A nanobody against a Pirellulaceae response regulator receiver protein

The starting design is a 125-residue nanobody that sits against the helices, strands and loops of a response regulator receiver protein from Pirellulaceae. All structures and effects described here come from computation, not from experiment.

Target, possibly one domain of the full protein: MKSTVLFLSGDLIFASRVRAACESADKTFSLAGRLPEELNEDVGWVIVDLSTRNGVVAELMPTVSRVCPEARVVAYGPHVQVARLKGAREAGVPTVLTRGQFDAGLSSMFAD

Starting nanobody: QVQLVESGGGSVQAGGSLRLSCAASGSTELLGSYGWFRQAPGKEREGVAALSEEDGLTYYADSVKGRFTVSLDNAKNTVYLQMNSLKPEDTALYYCAAAEDWGSTKDGSISKFYWGQGTQVTVSA

Co-folded model of the target and the binder:
């Protein structure tokens, strides 16, 4: 079974670009509003769009630790939303990027 | 399962308007995000407009910003794309897309992404 990239975002336009990057790396792409408490798939990445899903951040890392502890967790947001970026770092998200940084790294992000 | 059916396409002169509709049927209570995409001949499919029901945010491609408006009628499970000030470069096959929100599923499964079959929009100079 291919590893899954779980993209937590309401922005379907940018989601199509993330999906293309997943397909290029032979990963399954899944779009959702939040990380559920139970998973049936091998989730290798959890990506959070802080501009549309900042509200999931408080429970994100505890939930990841329970349901997909080996997943790489990335949050990104507009550079002007300093409080959201800082909040994600304080919640323990290992990788917090501006949207520009995330976009710039997207083509190689899911390579093994 | 969800089915998406687009309608409202057609031919108009430059400067004209069209309103596209996308009727969702089936397990529509699971949906949380909607979008419109388009594909012109010889080009890749591109995102045009999107709406997130949970946070109320809308998104637009730069090329349509100020001219197109996406909206949702929850009572009819129908998403709309109002297209004003149409240009010949807007000519394309327009697709509706929708995604499930995991908060709507009770079995914890990974959410689904759905596509319609498309509706043609042709804008004459």
């Amino acid at each position: 079974m291919k590893s899954t990239v779980l993209f937590l975002s309401g922005d379907l336009i940018f989601a199509s670009r993330v999906r293309a990057a997943c397909e290029s790396a032979d990963k399954t792409f899944s779009l959702a509003g939040r990380l559920p408490e139970e998973l049936n798939e091998d989730v290798g990445w959890v990506i959070v769009d802080l501009s549309t899903r900042n509200g999931v951040v408080a429970e994100l890392m505890p939930t990841v630790s329970r349901v997909c502890p080996e997943a790489r967790v990335v949050a990104y947001g507009p550079h002007v939303q300093v409080a959201r970026l800082k909040g994600a770092r304080e919640a323990g998200v290992p990788t917090v990027l501006t949207r520009g940084q995330f976009d710039a790294g997207l083509s190689s992000m899911f390579a093994d | 399962q969800v089915q998406l059916v687009e309608s409202g396409g057609g031919s108009v002169q430059a400067g004209g308007s069209l309103r596209l509709s996308c009727a969702a049927s089936g397990s529509t209570e699971l949906l949380g995000s909607y979008g419109w995409f388009r594909q012109a001949p010889g080009k890749e499919r591109e995102g045009v407009a999107a709406l997130s029901e949970e946070d109320g945010l809308t998104y637009y491609a730069d090329s349509v910003k100020g001219r197109f408006t996406v909206s949702l009628d929850n009572a009819k499970n129908t998403v709309y794309l109002q297209m004003n000030s149409l240009k010949p470069e807007d000519t394309a096959l327009y697709y509706c897309a929708a995604a499930e929100d995991w908060g709507s599923t009770k079995d914890g499964s990974i959410s689904k992404f759905y596509w319609g079959q498309g509706t043609q929009v042709t804008v004459s100079a």

Residues are numbered sequentially along each chain, not by an antibody scheme. The target's Leu12 lies against the nanobody's Ser33 in CDR1, Phe37 in the framework, Ala50 in CDR2 and Phe113 in CDR3. In CDR2, Glu54 and Asp55 form salt bridges with the target's Arg53, while Tyr59 rests on its Asp11 and Thr52. In CDR3, Ser111 hydrogen-bonds to the target's Ser30 and Leu31, and Trp102 lies against a patch that includes its Arg34. Every substitution is made in the nanobody, on the best design so far, called the baseline.

The first design combines S33D, L57A and G108S. Ser33 rests on the target's Leu12, Leu57 in CDR2 grazes its Ser51 and Thr52, and Gly108 in CDR3 brushes its Glu38 to Asn40. In terms of predicted binding, the combination is neither a gain nor a loss, and the baseline stays. The complex cannot be modelled reliably, so little can be said about any one change.

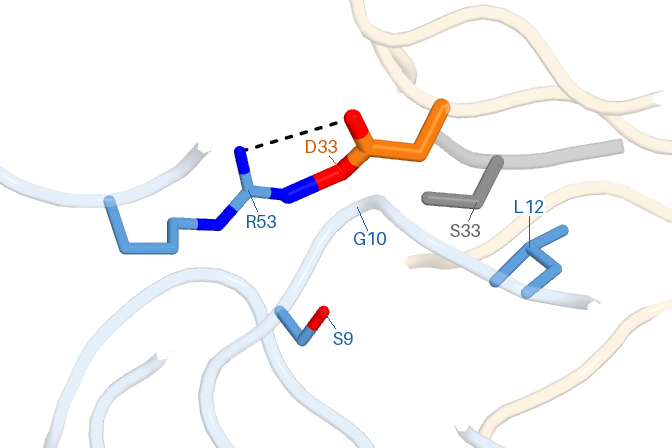
S33D near the target's Gly10, Leu12 and Arg53, with the old side chain gray, the new one orange and target residues blue. These views use one predicted model apiece and draw its polar contacts as dashes; some don't hold up in repeat predictions, and the text doesn't count them.

The next design pairs D55Y with A99R. Asp55 forms a salt bridge with the target's Arg53, and Ala99 in CDR3 contacts its Leu31. With these substitutions, predicted binding weakens. No dependable placement emerges. Tyrosine gives up a negative charge and arginine brings a long, charged chain to a hydrophobic contact, so either could be responsible.

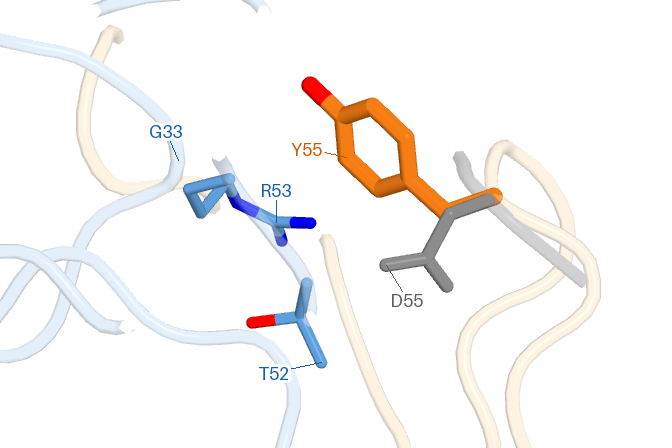
D55Y laid onto the earlier design's pose, with the target's Gly33, Thr52 and Arg53.

Another design makes Y34P, D55P and G103L. Tyr34 in CDR1 only grazes the target's Leu12, Asp55 pairs with its Arg53, and Gly103 in CDR3 has no steady contact. Against the baseline, this design is predicted to be weaker. Its position on the target is uncertain. The prolines constrain the backbone and leucine replaces a flexible glycine, which may distort the loops.

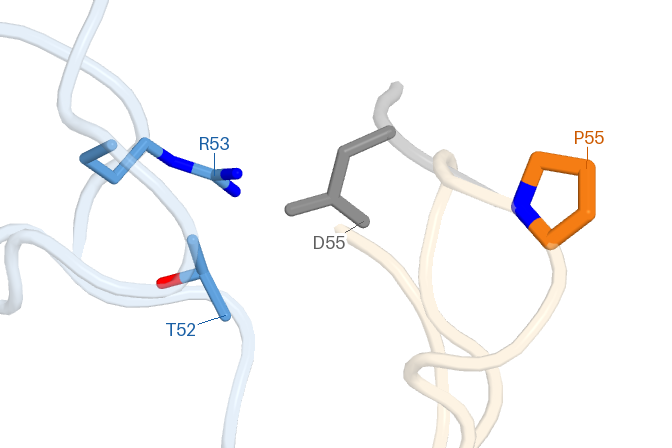
D55P laid onto the earlier design's pose, with the target's Thr52 and Arg53.

Y34V is then tested alone, replacing the ring at the edge of the target's Leu12. In terms of computed binding, it is a step backward, and the complex is poorly defined. So slight a contact does not explain the loss. A large aromatic side chain here may support the nanobody's own structure.

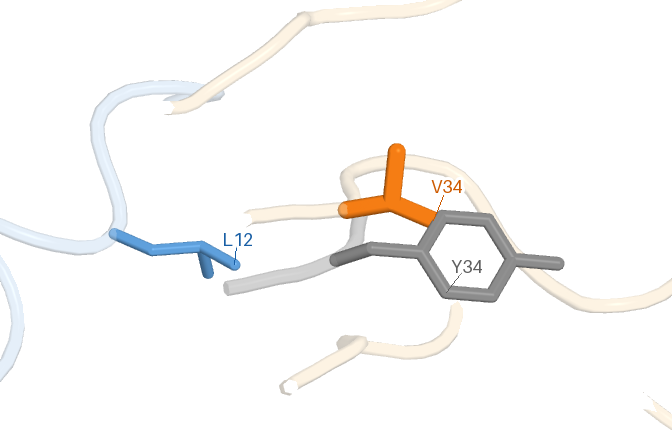
Y34V beside the target's Leu12.

S109T, I110P and F113Y all fall in CDR3. Ser109 brushes the target's Asn40, Ile110 lies against its Ser30 and Glu41, and Phe113 contacts its Leu12 and Leu31. With these three, modelled binding weakens. There is no trustworthy structure to inspect, though added branching and rigidity could hinder the loop from following the target's surface.

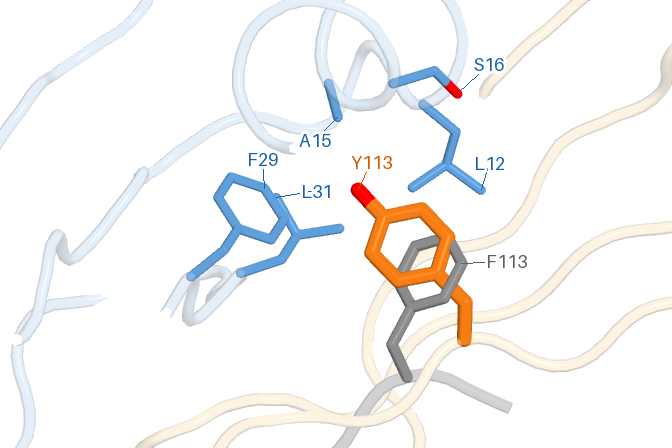
F113Y among the target's Leu12, Ala15, Ser16, Phe29 and Leu31.

The next design combines G56D, S109G and F113E. Gly56 in CDR2 has no steady contact, Ser109 lies at the fringe of the target's Asn40, and Phe113 sits against its Leu12 and Leu31. This design is predicted to be stronger and becomes the baseline. Glu113 keeps the Leu31 contact and forms a salt bridge with the target's Arg19. Gly109 lightly touches the target's loop around Gly33, while Asp56 stays clear of the interface. Ser111 gains a backbone-to-backbone hydrogen bond with Leu31, and Ala99 now meets Leu12 as Ala50 leaves it. The new charge pair and a closer CDR3 fit are plausible causes, but no substitution is isolated.

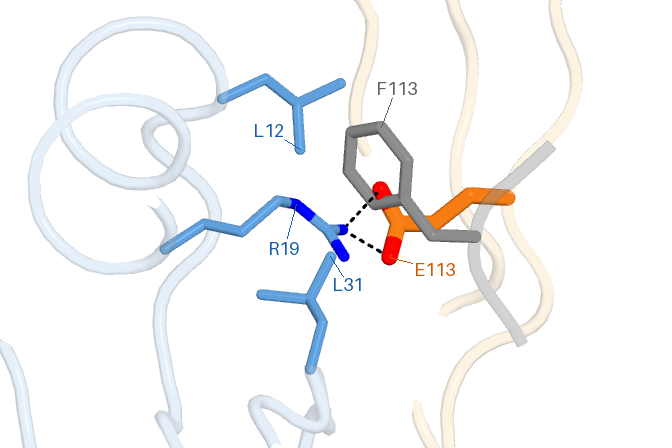
F113E with the target's Leu12, Arg19 and Leu31.

A99P alters the small CDR3 residue that now rests on the target's Leu12. In terms of predicted binding, it is a large step backward. The nanobody can no longer be placed with confidence. Proline removes a backbone hydrogen-bond donor and may bend the base of CDR3 out of shape.

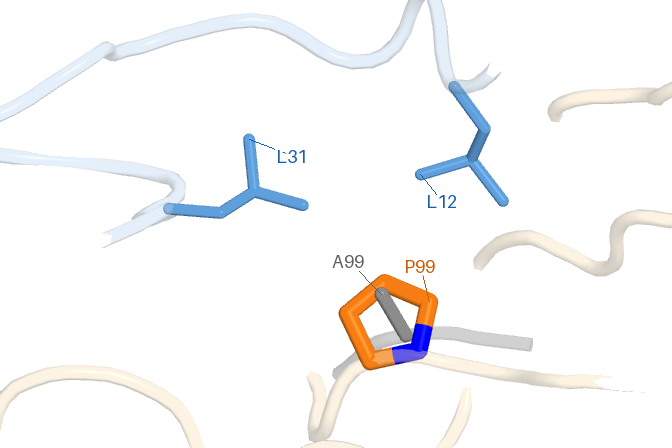
A99P near the target's Leu12 and Leu31.

S33D now returns on its own, at a serine that contacts the target's Gly10 and Leu12. With S33D, predicted binding improves, and the substitution is carried forward. Asp33 keeps both contacts and adds a salt bridge with the target's Arg53, to which the nanobody's Asp101 also gains a backbone hydrogen bond. The added charge pairing probably explains the gain. The same substitution showed no benefit in the first design, where different companions and a different baseline may have masked it.

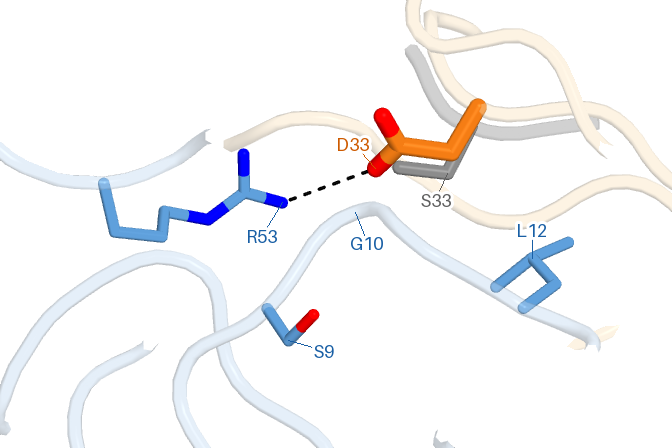
S33D with the target's Ser9, Gly10, Leu12 and Arg53.

S52H and G108S come next. Ser52 in CDR2 just reaches the target's Gly10 and Thr52, and Gly108 skims its Pro36 and Glu38. The pair is predicted to be far stronger than the baseline and replaces it. His52 settles against the target's Thr52, while Ser108 remains marginal. CDR3 gains backbone hydrogen bonds from Lys106 to the target's Arg34 and from Gly109 to its Gly33. The histidine ring may fill space that serine left empty, and Ser108 may help shape the loop, but their shares are unknown.

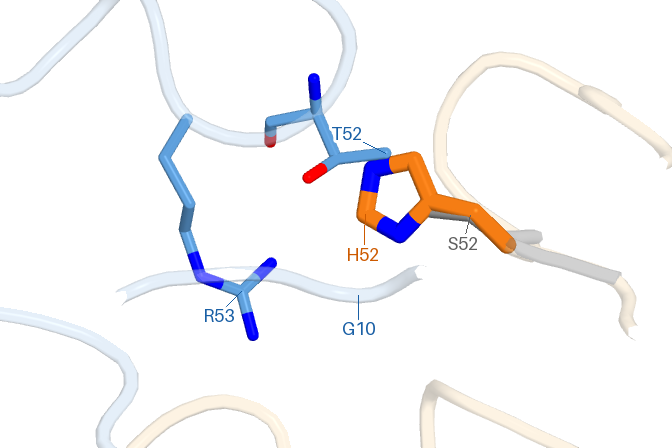
S52H with the target's Gly10, Thr52 and Arg53.

The following design makes H52S, D101E and D107N. His52 lies against the target's Thr52. In CDR3, Asp101 grazes the target's Gly33 and Arg53, and Asp107 its Arg34 and Pro36. In terms of modelled binding, the set is a step backward. Glu101 forms a salt bridge with Arg53 and Asn107 stays peripheral, but Ser52 makes only faint contact, and Tyr59 loses a hydrogen bond to the target's Ser51. The looser CDR2 fit may outweigh the extra salt bridge.

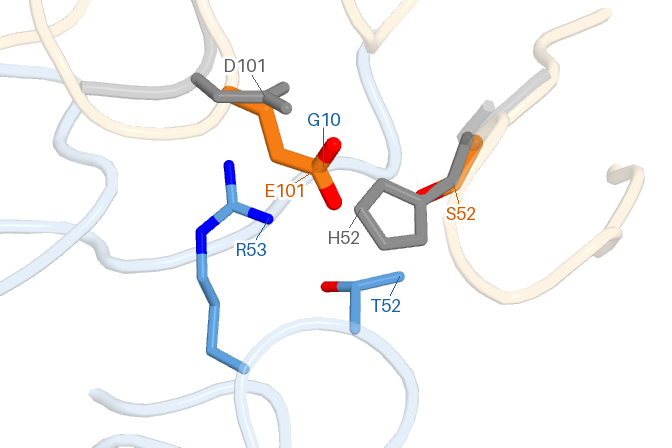
H52S and D101E with the target's Gly10, Thr52 and Arg53.

D55S changes an aspartate that by now only brushes the target's Ser51. With D55S, predicted binding holds steady, and the baseline is kept. Ser55 makes no lasting contact. The aspartate's original salt bridge is already absent from this baseline, so there seems to be little to lose.

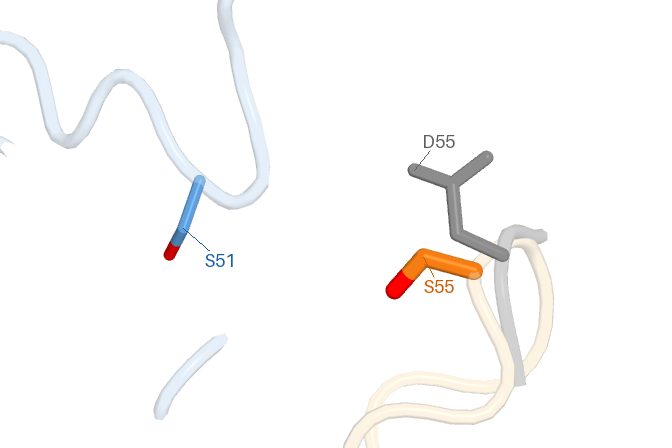
D55S near the target's Ser51.

L57F enlarges the CDR2 leucine that rests on the target's Ser51. Against the baseline, it is computed to be far weaker. Phe57 reaches the target's Asp11, Ser51 and Thr52, but Tyr59 loses its hold on those same residues and shifts to the target's Arg99. Asp55 picks up a salt bridge with the target's Arg84. The new ring appears to displace a better-suited neighbor, at a cost the new contacts do not repay.

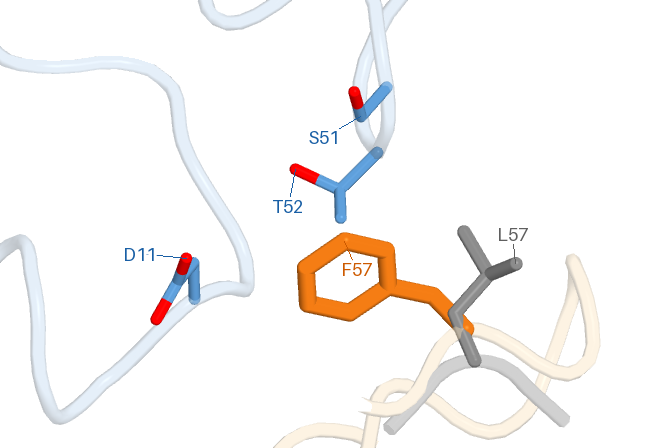
L57F with the target's Asp11, Ser51 and Thr52.

Another design combines H52S, K106P and S111A. His52 contacts the target's Thr52, Lys106 has a backbone hydrogen bond to its Arg34, and Ser111 both touches Leu31 and bonds to its backbone. In terms of predicted binding, this is a large step backward. Ala111 preserves the Leu31 interactions, but Pro106 loses the bond to Arg34 and Ser52 again makes only slight contact. These losses are the likelier causes. Both designs that remove His52 fare worse, which suggests its value without isolating it.

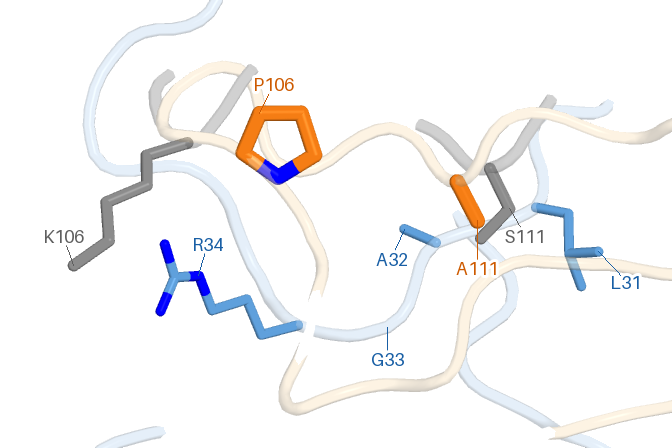
S111A and K106P along the target's Leu31, Ala32, Gly33 and Arg34.

D33E, Y34W and D107E each enlarge a side chain while keeping its character. Asp33 contacts the target's Gly10 and Leu12 and pairs with its Arg53, Tyr34 grazes Leu12, and Asp107 brushes Arg34 and Pro36. With these substitutions, expected binding holds steady, so they are not adopted. Glu33 reproduces the aspartate's interactions, Trp34 stays marginal, Glu107 has no steady contact, and Ala50 regains Leu12. Keeping an acid at 33 and an aromatic at 34 appears sufficient.

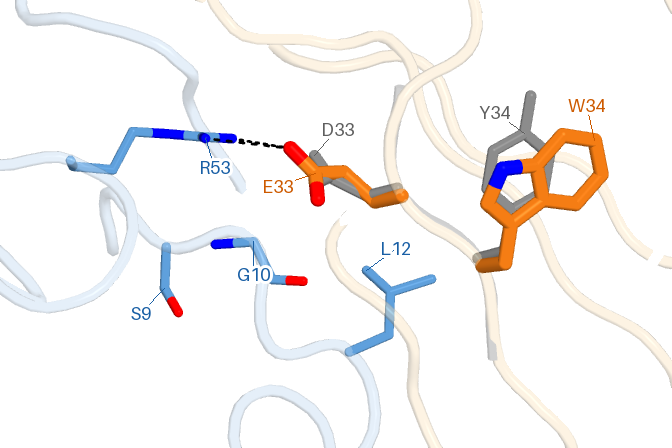
D33E and Y34W with the target's Ser9, Gly10, Leu12 and Arg53.

D33H, D55T and D107R replace three aspartates. Asp33 is paired with the target's Arg53, while Asp55 lightly touches its Ser51, and Asp107 its Arg34 and Pro36. This design is predicted to be far weaker than the baseline, and its placement is unreliable. Histidine probably forfeits the salt bridge, and Arg107 may be repelled by the target's Arg34.

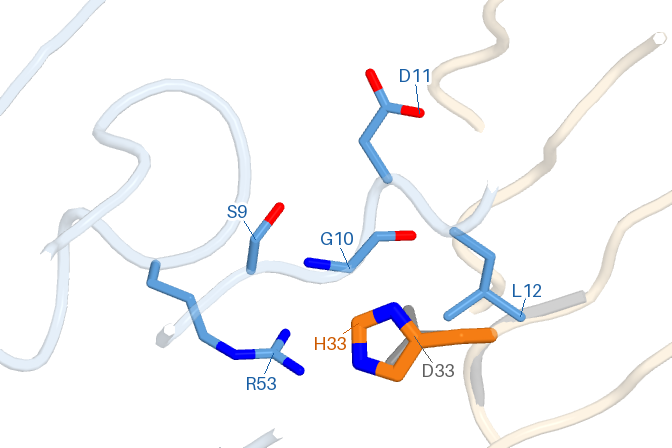
D33H laid onto the earlier design's pose, with the target's Gly10, Asp11, Leu12 and Arg53.

S108D adds a charge to a residue that skims the target's Pro36. In terms of predicted binding, it is neither a gain nor a loss, and Ser108 stays. Asp108 only brushes the target's Arg34 and Pro36, forming no salt bridge. Merely lying near an arginine seems not to be enough.

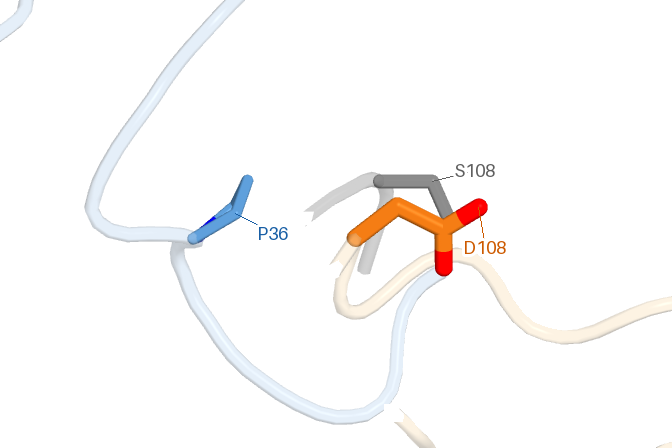
S108D beside the target's Pro36.

A50V enlarges the CDR2 alanine that lies against the target's Ile13. With A50V, modelled binding weakens sharply, and no reliable complex is obtained. The space beside this hydrophobic helix residue is probably too tight for a branched side chain.

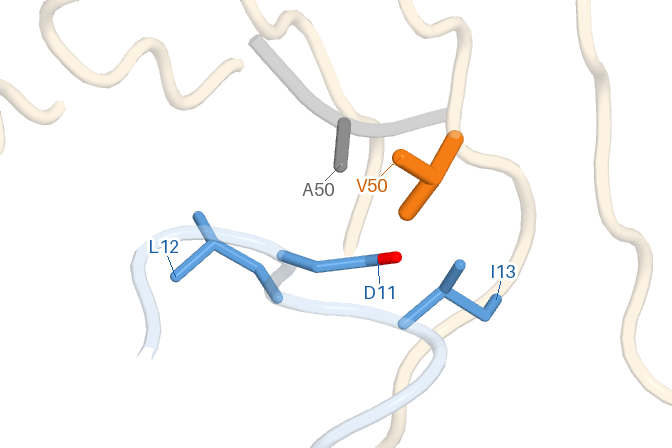
A50V with the target's Asp11, Leu12 and Ile13.

The best design overall carries S33D, S52H, G56D, G108S, S109G and F113E. It is predicted to bind far better than the start, and its interface is modelled with confidence.

Final nanobody: QVQLVESGGGSVQAGGSLRLSCAASGSTELLGDYGWFRQAPGKEREGVAALHEEDDLTYYADSVKGRFTVSLDNAKNTVYLQMNSLKPEDTALYYCAAAEDWGSTKDSGISKEYWGQGTQVTVSA

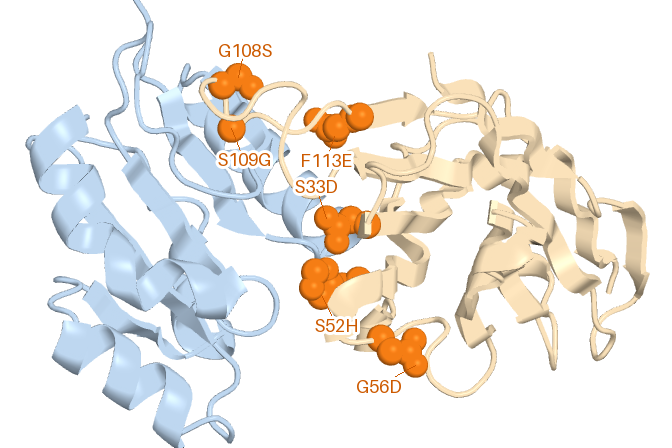
The final complex, with the target pale blue, the nanobody pale orange and side chains that differ from the start as orange spheres.

For this target, the predictions favor a close hydrophobic fit flanked by acidic residues. The nanobody's Ala50 and Ala99 meet the target's Ile13 and Leu12, with Phe37 against Ile13 and Ser16. An acid at nanobody position 33 pairs with the target's Arg53, and glutamate at 113 pairs with its Arg19. The target's Ser51 and Thr52 are well served by His52, Leu57 and Tyr59 in CDR2. In CDR3, Trp102 rests on the target's Arg34, while residues 106, 109 and 111 make backbone hydrogen bonds to its Arg34, Gly33 and Leu31.

The predictions also favor keeping a large aromatic at nanobody position 34, and they leave some freedom at 55 and 108. They argue against valine at 50, phenylalanine at 57 and proline at 99. Less certainly, because those changes came in groups, they discourage other prolines in the binding loops and the removal of acidic residues that face the target's arginines.